Student: What surface does this antibody Fv cover on its target, a DUF4377 domain-containing protein from Bacteroidota?

The target sequence is: MQCSKNSAESNEKIMIVGPQLVDCEGVSPMKCMQVKAKESDNWEYFYGNIQGFNYESGYEYVIKVKVEEVKNPPADGSSQQYTLITQVSKTKK

The starting design is: VH: EVQLVESGGGLVQPGGSLRLSCAASGFTISMLYVHWVRQSPGKGLEWVARIDPSNGDTRYADSVKGRFTISADTSKNTAYLQMNSLRAEDTAIYYCSRGAFGLPRYFDYWGQGTLVTVSS VL: DIQMTQSPILLSASVGDRVTITCRASQDISNFLAWYQQRTNGSPRLLIYSASVLQSGVPSRFSGSRSGTDFTLTISSLQPEDIADYYCQQGYSYPFTFGAGTKVEIK

In silico complex, binder last:
């Protein structure tokens, strides 16, 4: 019986997305978004993509995302899927 | 800067209980998985448990399932490991650690560890 | 559970030497392999994730590679500060498991 919590509540996260892509290291040099949960947190690199999110440099965003763990990881090593639920704000910086 | 600080280790008799704390700073624990990993001379590094503090979802190693409970208090930015029915083989240094954004299966920051000794 | 077989257990080398540590997984783990360094009385420190990607702040003399289920950590020119234990860890499936470690020392 799946009387589980609505997946929107149980696996949703709010994050702040910074106004600039930064140089970062993946399999090869790349550009990363910067993210944090709240103003007082440090910016941290985000190494993936967010499905449905159309990032534009020059804006700071607050977004709500769904985060799901990949049950059978693909051969390329991806382990989480981030999907945009709501763009809460978009502020020109 | 990102920090994790464990506390609560000590000497306890077999069958006893102990509660470990992992205080986080520089990031919000509800954004990432928090893990406990222990290290002993006999077994080396051993993953113990993890929690998603945003929804309370947990996973446990079989060796501790039913005896240990991982939890989090997001208002205190702190994770906990409640250890019950302790055994000699639970003697180890216990670390808390976390995954990076988008990379939850690797431990990018570790605390200093707290020693748990289970002995009569 | 996925077993991670790490070799050698002890590696003695001179400053400037190229050293190689190997880790073999008991089944396919894709690229879900990390390498950690642990100095005496220290905590593990992530060096490499996804088999070959260098963690921020880690010197470029460290590198990782994969061939099937065999994974390699290489230090291109061993330095005195590289004296430590090294561990591999698979992140493919729970429970996440570690190799037994390789102690690296200067002879």
């Amino acid at each position: 019986m799946q009387c589980s919590k609505n997946s929107a509540e149980s696996n949703e996260k709010i994050m702040i997305v910074g106004p600039q892509l930064v140089d970062c290291e993946g399999v090869s040099p790349m550009k990363c978004m910067q993210v944090k949960a709240k103003e007082s947190d440090n910016w941290e690199y985000f190494y993936g993509n967010i499905q449905g999110f159309n990032y534009e440099s020059g804006y700071e965003y607050v977004i709500k995302v769904k985060v799901e763990e990949v049950k059978n990881p693909p051969a390329d090593g991806s382990s989480q899927q981030y999907t945009l639920i709501t763009q809460v704000s978009k502020t020109k910086k | 800067e990102v920090q994790l600080v464990e506390s609560g280790g000590g000497l306890v008799q077999p069958g006893g209980s102990l509660r470990l704390s992992c205080a986080a700073s520089g990031f919000t624990i509800s954004m990432l998985y928090v893990h406990w990993v222990r290290q002993s001379p006999g077994k080396g590094l051993e993953w113990v448990a993890r929690i998603d503090p945003s929804n309370g979802d947990t996973r446990y190693a079989d060796s501790v399932k039913g005896r240990f409970t991982i939890s989090a208090d997001t208002s205190k930015n702190t994770a906990y490991l409640q250890m019950n029915s302790l055994r000699a083989e639970d003697t180890a240094i216990y670390y808390c650690s976390r995954g990076a954004f988008g990379l939850p299966r690797y431990f990018d920051y570790w605390g200093q560890g707290t020693l748990v000794t289970v002995s009569s | 559970d996925i077993q991670m077989t790490q070799s050698p257990i002890l590696l003695s080398a001179s400053v400037g030497d190229r050293v190689t540590i190997t880790c073999r997984a008991s089944q396919d783990i894709s690229n879900f392999l990390a390498w950690y360094q642990q100095r005496t009385n220290g905590s593990p420190r992530l060096l490499i994730y996804s088999a070959s990607v260098l963690q921020s702040g880690v010197p470029s003399r460290f590198s990782g590679s994969r061939s099937g289920t065999d994974f390699t950590l290489t230090i291109s020119s061993l330095q005195p500060e590289d004296i430590a234990d090294y561990y591999c860890q698979q992140g493919y499936s729970y429970p996440f498991t570690f190799g037994a470690g390789t102690k690296v020392e200067i002879k």

Tutor: It covers a stretch of strands and the neighboring loops, where charged residues such as Lys13, Glu25, Glu44 and Glu69 mix with less polar ones such as Met15, Val35, Ala37, Tyr47 and Pro73. Binder residues carry HC or LC for the heavy or light chain, and unprefixed residues are the target's. Numbering is sequential along each chain. All structures and binding outcomes here are computed predictions, not measurements.

Student: What does HC T28N do in CDR-H1?

Tutor: Predicted binding is reduced. HC Thr28 rests against Ala37 and hydrogen-bonds to Asp41 through backbone and side chain. The variant cannot be placed reliably, so its contacts are unknown. Asparagine can form hydrogen bonds too, but perhaps not with the geometry needed here. The starting design remains our template, the best design so far.

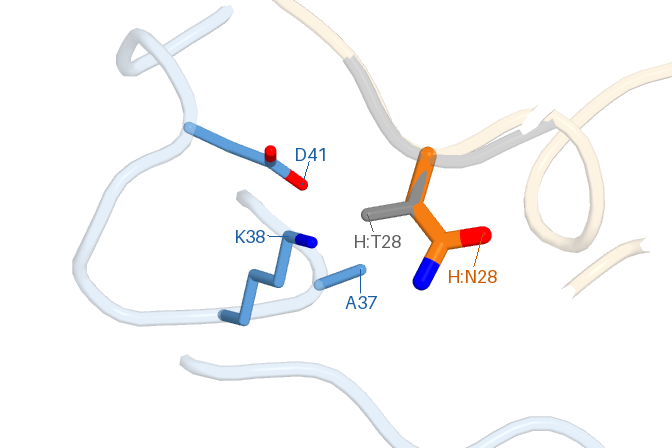
HC T28N is laid onto the template's pose near Ala37, Lys38 and Asp41, with the old side chain gray, the new one orange and target residues blue. These views use one predicted model apiece and draw its polar contacts as dashes; the discussion ignores those that don't recur across predictions.

Student: And HC T28V?

Tutor: That swap sharply reduces predicted binding. Valine has nearly threonine's shape, but a methyl replaces the hydroxyl that bonds to Asp41. This suggests that shape alone is insufficient, though the pose is again uncertain.

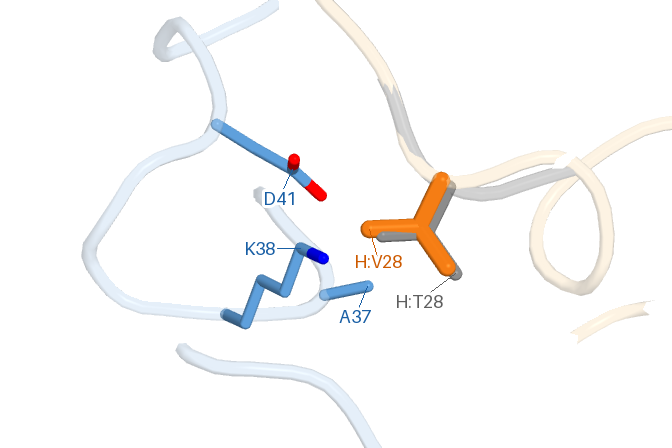
HC T28V is overlaid on the template's pose beside Ala37, Lys38 and Asp41.

Student: How about HC Y33S, in the same loop?

Tutor: Predicted binding is reduced. HC Tyr33 hydrogen-bonds to Glu69. Serine also has a hydroxyl, but is probably too short to span the gap. There is no dependable pose to confirm that.

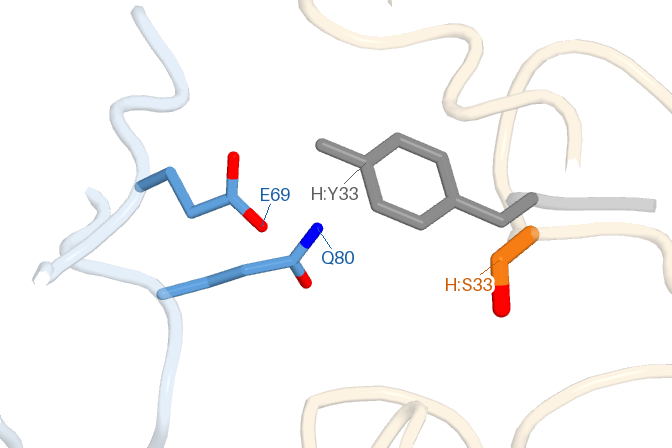
HC Y33S is shown with Glu69 and Gln80.

Student: What happens with HC S30I?

Tutor: It also reduces predicted binding. HC Ser30 bonds to Lys13 through its backbone, which isoleucine could do in principle, so that contact doesn't explain the loss. A bulky, branched side chain might disturb the loop, but the variant's placement is unresolved.

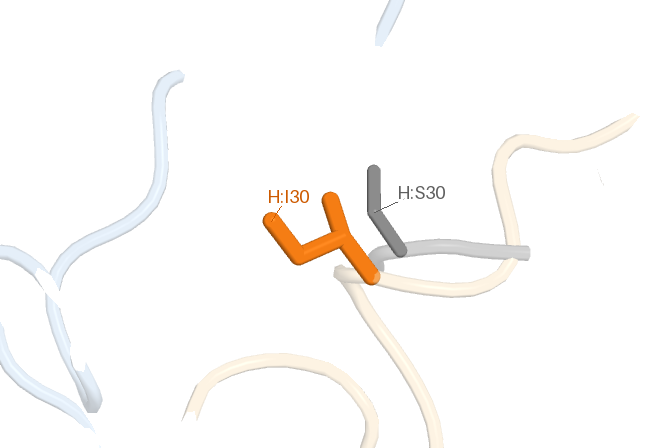
HC S30I is shown with no target residue near enough to draw.

Student: What about HC L103Q in CDR-H3?

Tutor: Predicted binding is improved, and this variant becomes the template. HC Leu103 lies against Tyr47, whereas glutamine only grazes Gly77, Ser78, Ser79 and Gln80. HC Arg105 also loses its packing against Ser79. An amide may suit that polar stretch, but the contacts don't clearly account for the gain.

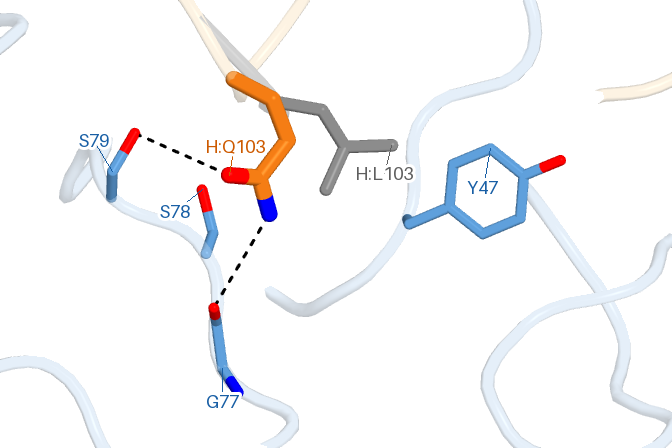
HC L103Q appears with Tyr47, Gly77, Ser78 and Ser79.

Student: What comes of HC G26L + HC N55Q?

Tutor: The pair leaves predicted binding unchanged. In CDR-H1, HC Leu26 keeps glycine's backbone hydrogen bond with Asn42 and adds packing there. In CDR-H2, HC Gln55 settles against Ser10 and Asn11, which the shorter asparagine only brushes. The added contact brings no net benefit, and neither swap is kept.

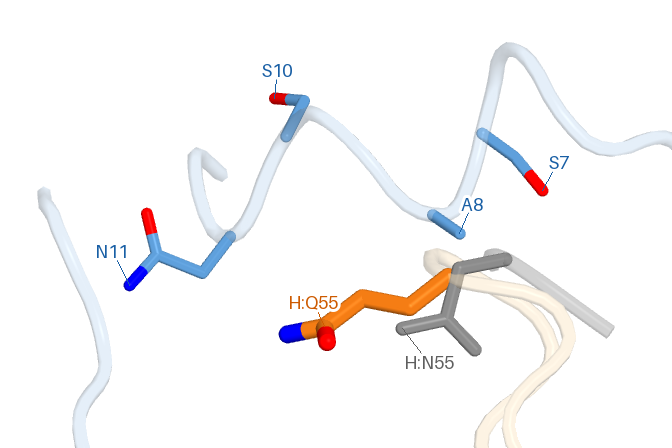
HC N55Q is shown near Ser7, Ala8, Ser10 and Asn11.

Student: How does HC R105K fare?

Tutor: Predicted binding stays about level. HC Arg105, in CDR-H3, forms a salt bridge with Glu69, while lysine keeps the charge but finds no lasting contact. That bridge therefore seems dispensable in this setting. The template retains arginine.

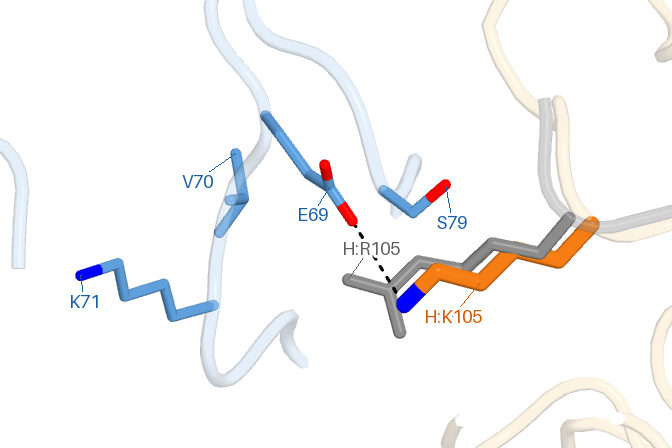
HC R105K is drawn with Glu69, Val70, Lys71 and Ser79.

Student: And HC D108R, at the base of CDR-H3?

Tutor: This improves predicted binding and joins the template. HC Asp108 puts a negative charge close to Glu44. Arginine makes no stable target contact, so the gain plausibly comes from removing repulsion. The loop also engages Tyr47 more closely: HC Ala100 and HC Gln103 now lie against it, and HC Phe101 forms a backbone-to-backbone hydrogen bond with it.

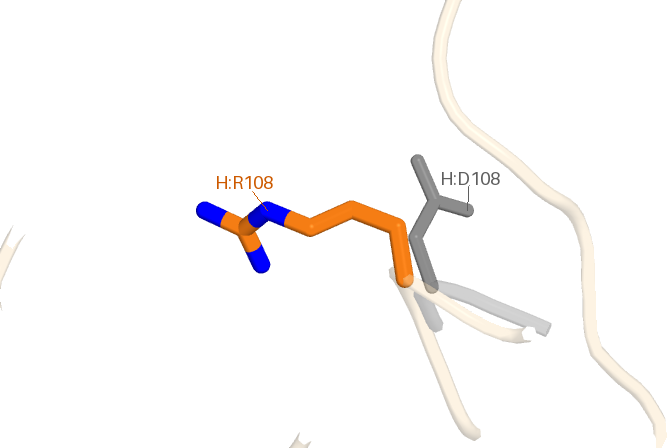
HC D108R is shown without target residues, as none is close enough.

Student: What about HC Y106I + LC S56R?

Tutor: Together they improve predicted binding, and both are carried forward. Neither tyrosine nor isoleucine at HC 106 in CDR-H3 holds a contact with the target. In CDR-L2, LC Ser56 hardly reaches Glu25, but the longer arginine lies along Glu25 and Tyr45 and hydrogen-bonds to Tyr45. LC Tyr49 also shifts its hydrogen bond from the backbone of Glu25 to the side chain, and packs there. A positive residue probably suits this acidic spot, but neither swap is tested alone, so the credit stays with the pair.

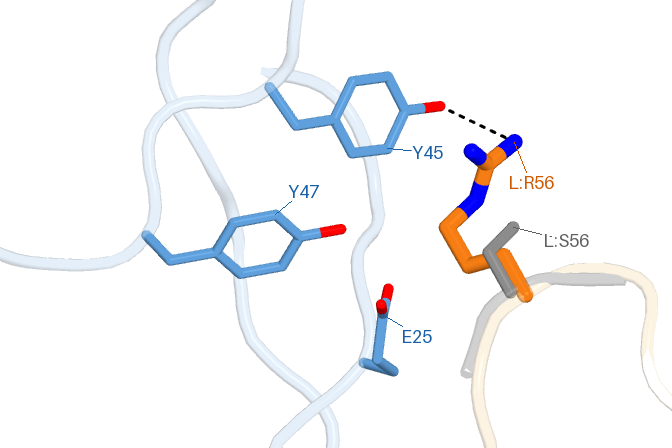
LC S56R appears beside Glu25, Tyr45 and Tyr47.

Student: What does LC S30T do in CDR-L1?

Tutor: Predicted binding is unchanged. Threonine, with its extra methyl, rests on Ala75 where serine only skims it. Elsewhere, HC Arg50 gains a salt bridge with Glu69 and HC Arg105 meets Pro73. These additions yield no clear advantage, so serine stays.

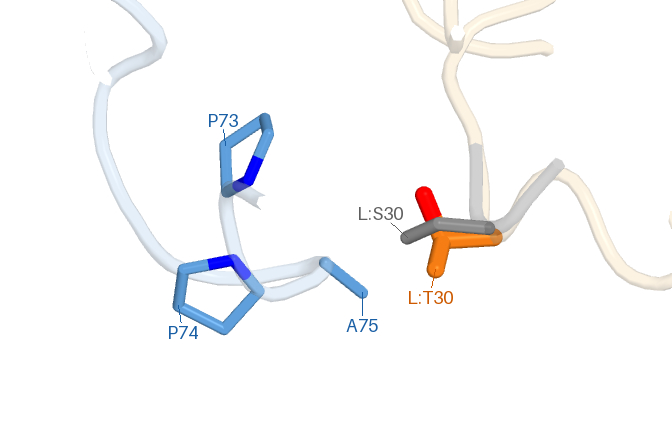
LC S30T is shown with Pro73, Pro74 and Ala75.

Student: And HC N55L + HC Q103I?

Tutor: There is no real change in predicted binding. HC Leu55 extends asparagine's contact with Ser10 to include Asn11, and HC Ile103 sits against Tyr47 as glutamine does. Both positions seem to tolerate hydrophobic side chains in this pairing, which cautions against crediting the earlier HC L103Q gain to polarity alone. The template stays as it is.

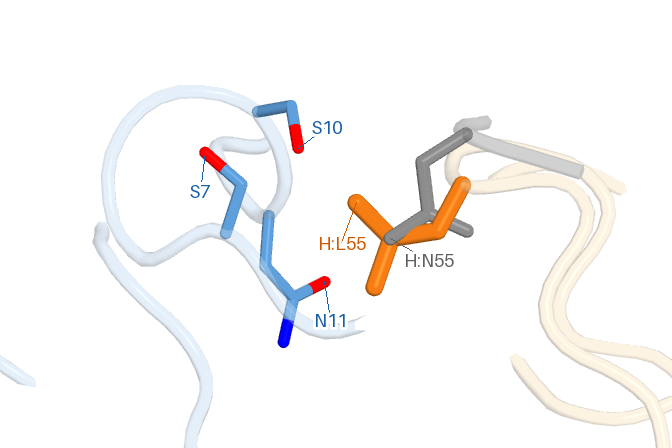
HC N55L is drawn near Ser7, Ser10 and Asn11.

Student: What is the result of HC T28K?

Tutor: Predicted binding is greatly reduced. Lysine still touches Ala37, but the hydrogen bonds to Asp41 vanish, as does the backbone bond between HC Gly26 and Asn42. An opposite charge nearby does not guarantee a salt bridge. With asparagine and valine also losing ground, the likely requirement is a compact side chain with a precisely placed hydroxyl.

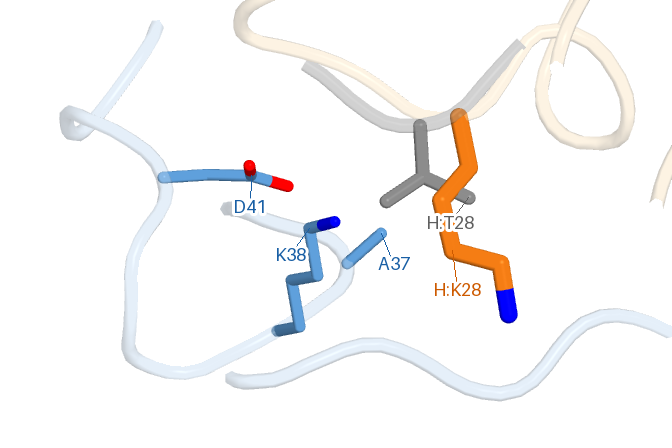
HC T28K appears with Ala37, Lys38 and Asp41.

Student: How about LC N31R in CDR-L1?

Tutor: Predicted binding holds steady. LC Asn31 hydrogen-bonds to the backbone of Ala75, whereas arginine makes only glancing contact with Val27 and Ala75. That bond apparently adds little, or its loss is offset. The swap is not adopted.

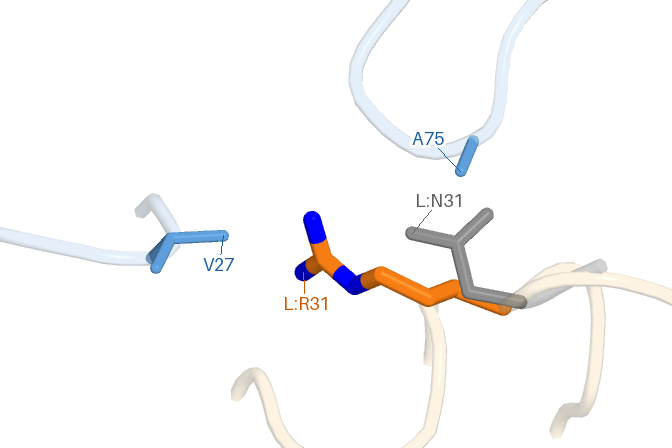
LC N31R is shown with Val27 and Ala75.

Student: What happens with HC G102P in CDR-H3?

Tutor: It strongly reduces predicted binding. HC Gly102 sits lightly against Tyr47, Ser78, Ser79, Gln80 and Tyr82. Proline presses against Phe46, Tyr47, Ser78 and Tyr82 and gains a backbone hydrogen bond to Ser78. However, HC Ala100 and HC Gln103 lose their packing with Tyr47, and LC Tyr49 loses its hydrogen bond to Glu25. Proline's ring restricts the backbone, so it probably reshapes the loop at its neighbors' expense. Glycine stays.

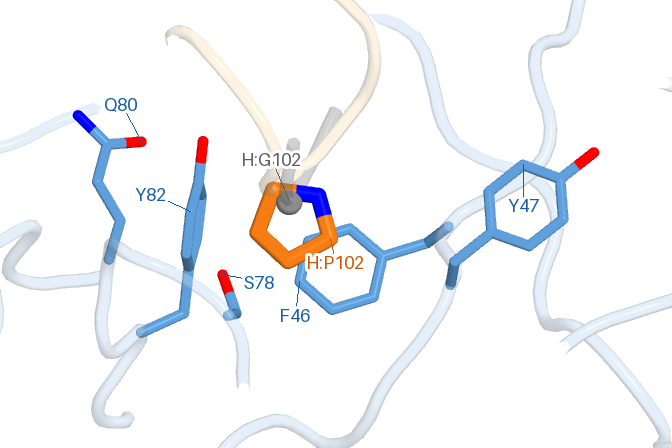
HC G102P is drawn among Phe46, Tyr47, Ser78, Gln80 and Tyr82.

Student: And HC D52H + LC Y49R?

Tutor: Predicted binding is much reduced, so neither is kept. In CDR-H2, HC Asp52 forms a salt bridge with Lys13, which histidine scarcely contacts. In the framework, LC Tyr49 packs against Glu25 and hydrogen-bonds to it, while arginine bonds to that residue's backbone and leans on Tyr47. The backbone bond between HC Phe101 and Tyr47 disappears as well. Either swap, or both, could be responsible.

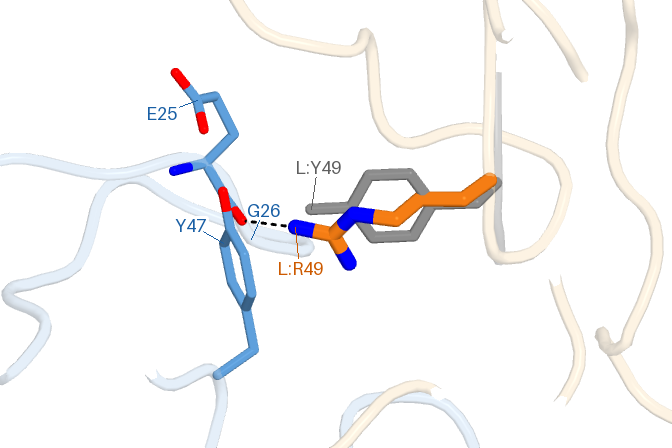
LC Y49R appears near Glu25, Gly26 and Tyr47.

Student: What about LC F32Y + LC Q55A?

Tutor: Predicted binding is essentially unchanged. In CDR-L1, LC Phe32 lies against Pro73 and Ser79. Tyrosine keeps the Pro73 contact and trades the Ser79 packing for hydrogen bonds to the backbones of Pro74 and Gly77. In CDR-L2, LC Gln55 and its alanine replacement both just brush Glu25. The new bonds may merely replace bonds to water, and the template is retained.

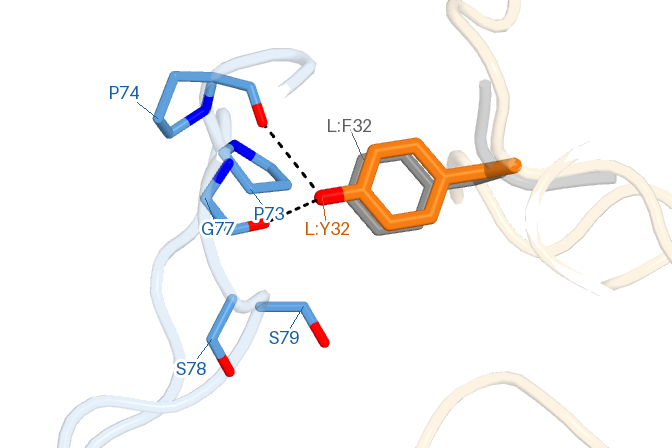
LC F32Y is shown with Pro73, Pro74, Gly77, Ser78 and Ser79.

Student: Which design comes out best overall?

Tutor: The template carrying HC L103Q + HC Y106I + HC D108R + LC S56R. Its predicted binding is greatly improved over the start, and its interface is modeled with confidence.

Its sequence is: VH: EVQLVESGGGLVQPGGSLRLSCAASGFTISMLYVHWVRQSPGKGLEWVARIDPSNGDTRYADSVKGRFTISADTSKNTAYLQMNSLRAEDTAIYYCSRGAFGQPRIFRYWGQGTLVTVSS VL: DIQMTQSPILLSASVGDRVTITCRASQDISNFLAWYQQRTNGSPRLLIYSASVLQRGVPSRFSGSRSGTDFTLTISSLQPEDIADYYCQQGYSYPFTFGAGTKVEIK

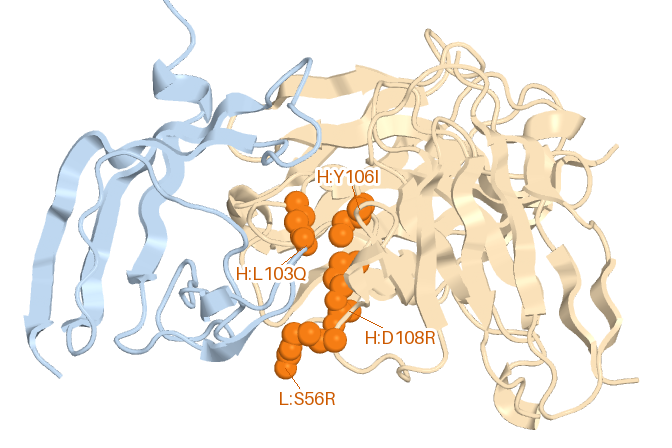
The whole final complex shows the target in pale blue and the binder in pale orange, with side chains that differ from the start as orange spheres.

Student: So what does this target want from a binder?

Tutor: The predictions favor well-placed polar groups in CDR-H1: HC Thr28 for Asp41, and the long reach of HC Tyr33 for Glu69. Around Lys13 they favor a small HC Ser30 and probably an acidic HC Asp52. HC Met31 and HC Phe101 supply hydrophobic packing and HC Arg98 pairs with Glu44, though no swap tests these three.

In CDR-H3, they favor a loop that fits around Tyr47, with flexible glycine at HC 102, glutamine or perhaps isoleucine at HC 103, and no negative charge at HC 108 near Glu44. Near Glu25 and Tyr45, they favor aromatic LC Tyr49 and long, positive LC Arg56, although that evidence comes from paired swaps.

The changes to avoid are replacing HC Thr28, shortening HC Tyr33, adding branched bulk at HC 30, putting proline at HC 102, and giving up HC Asp52 and LC Tyr49 together. Extra contact with Ser10, Asn11 or Ala75 brings no clear predicted gain.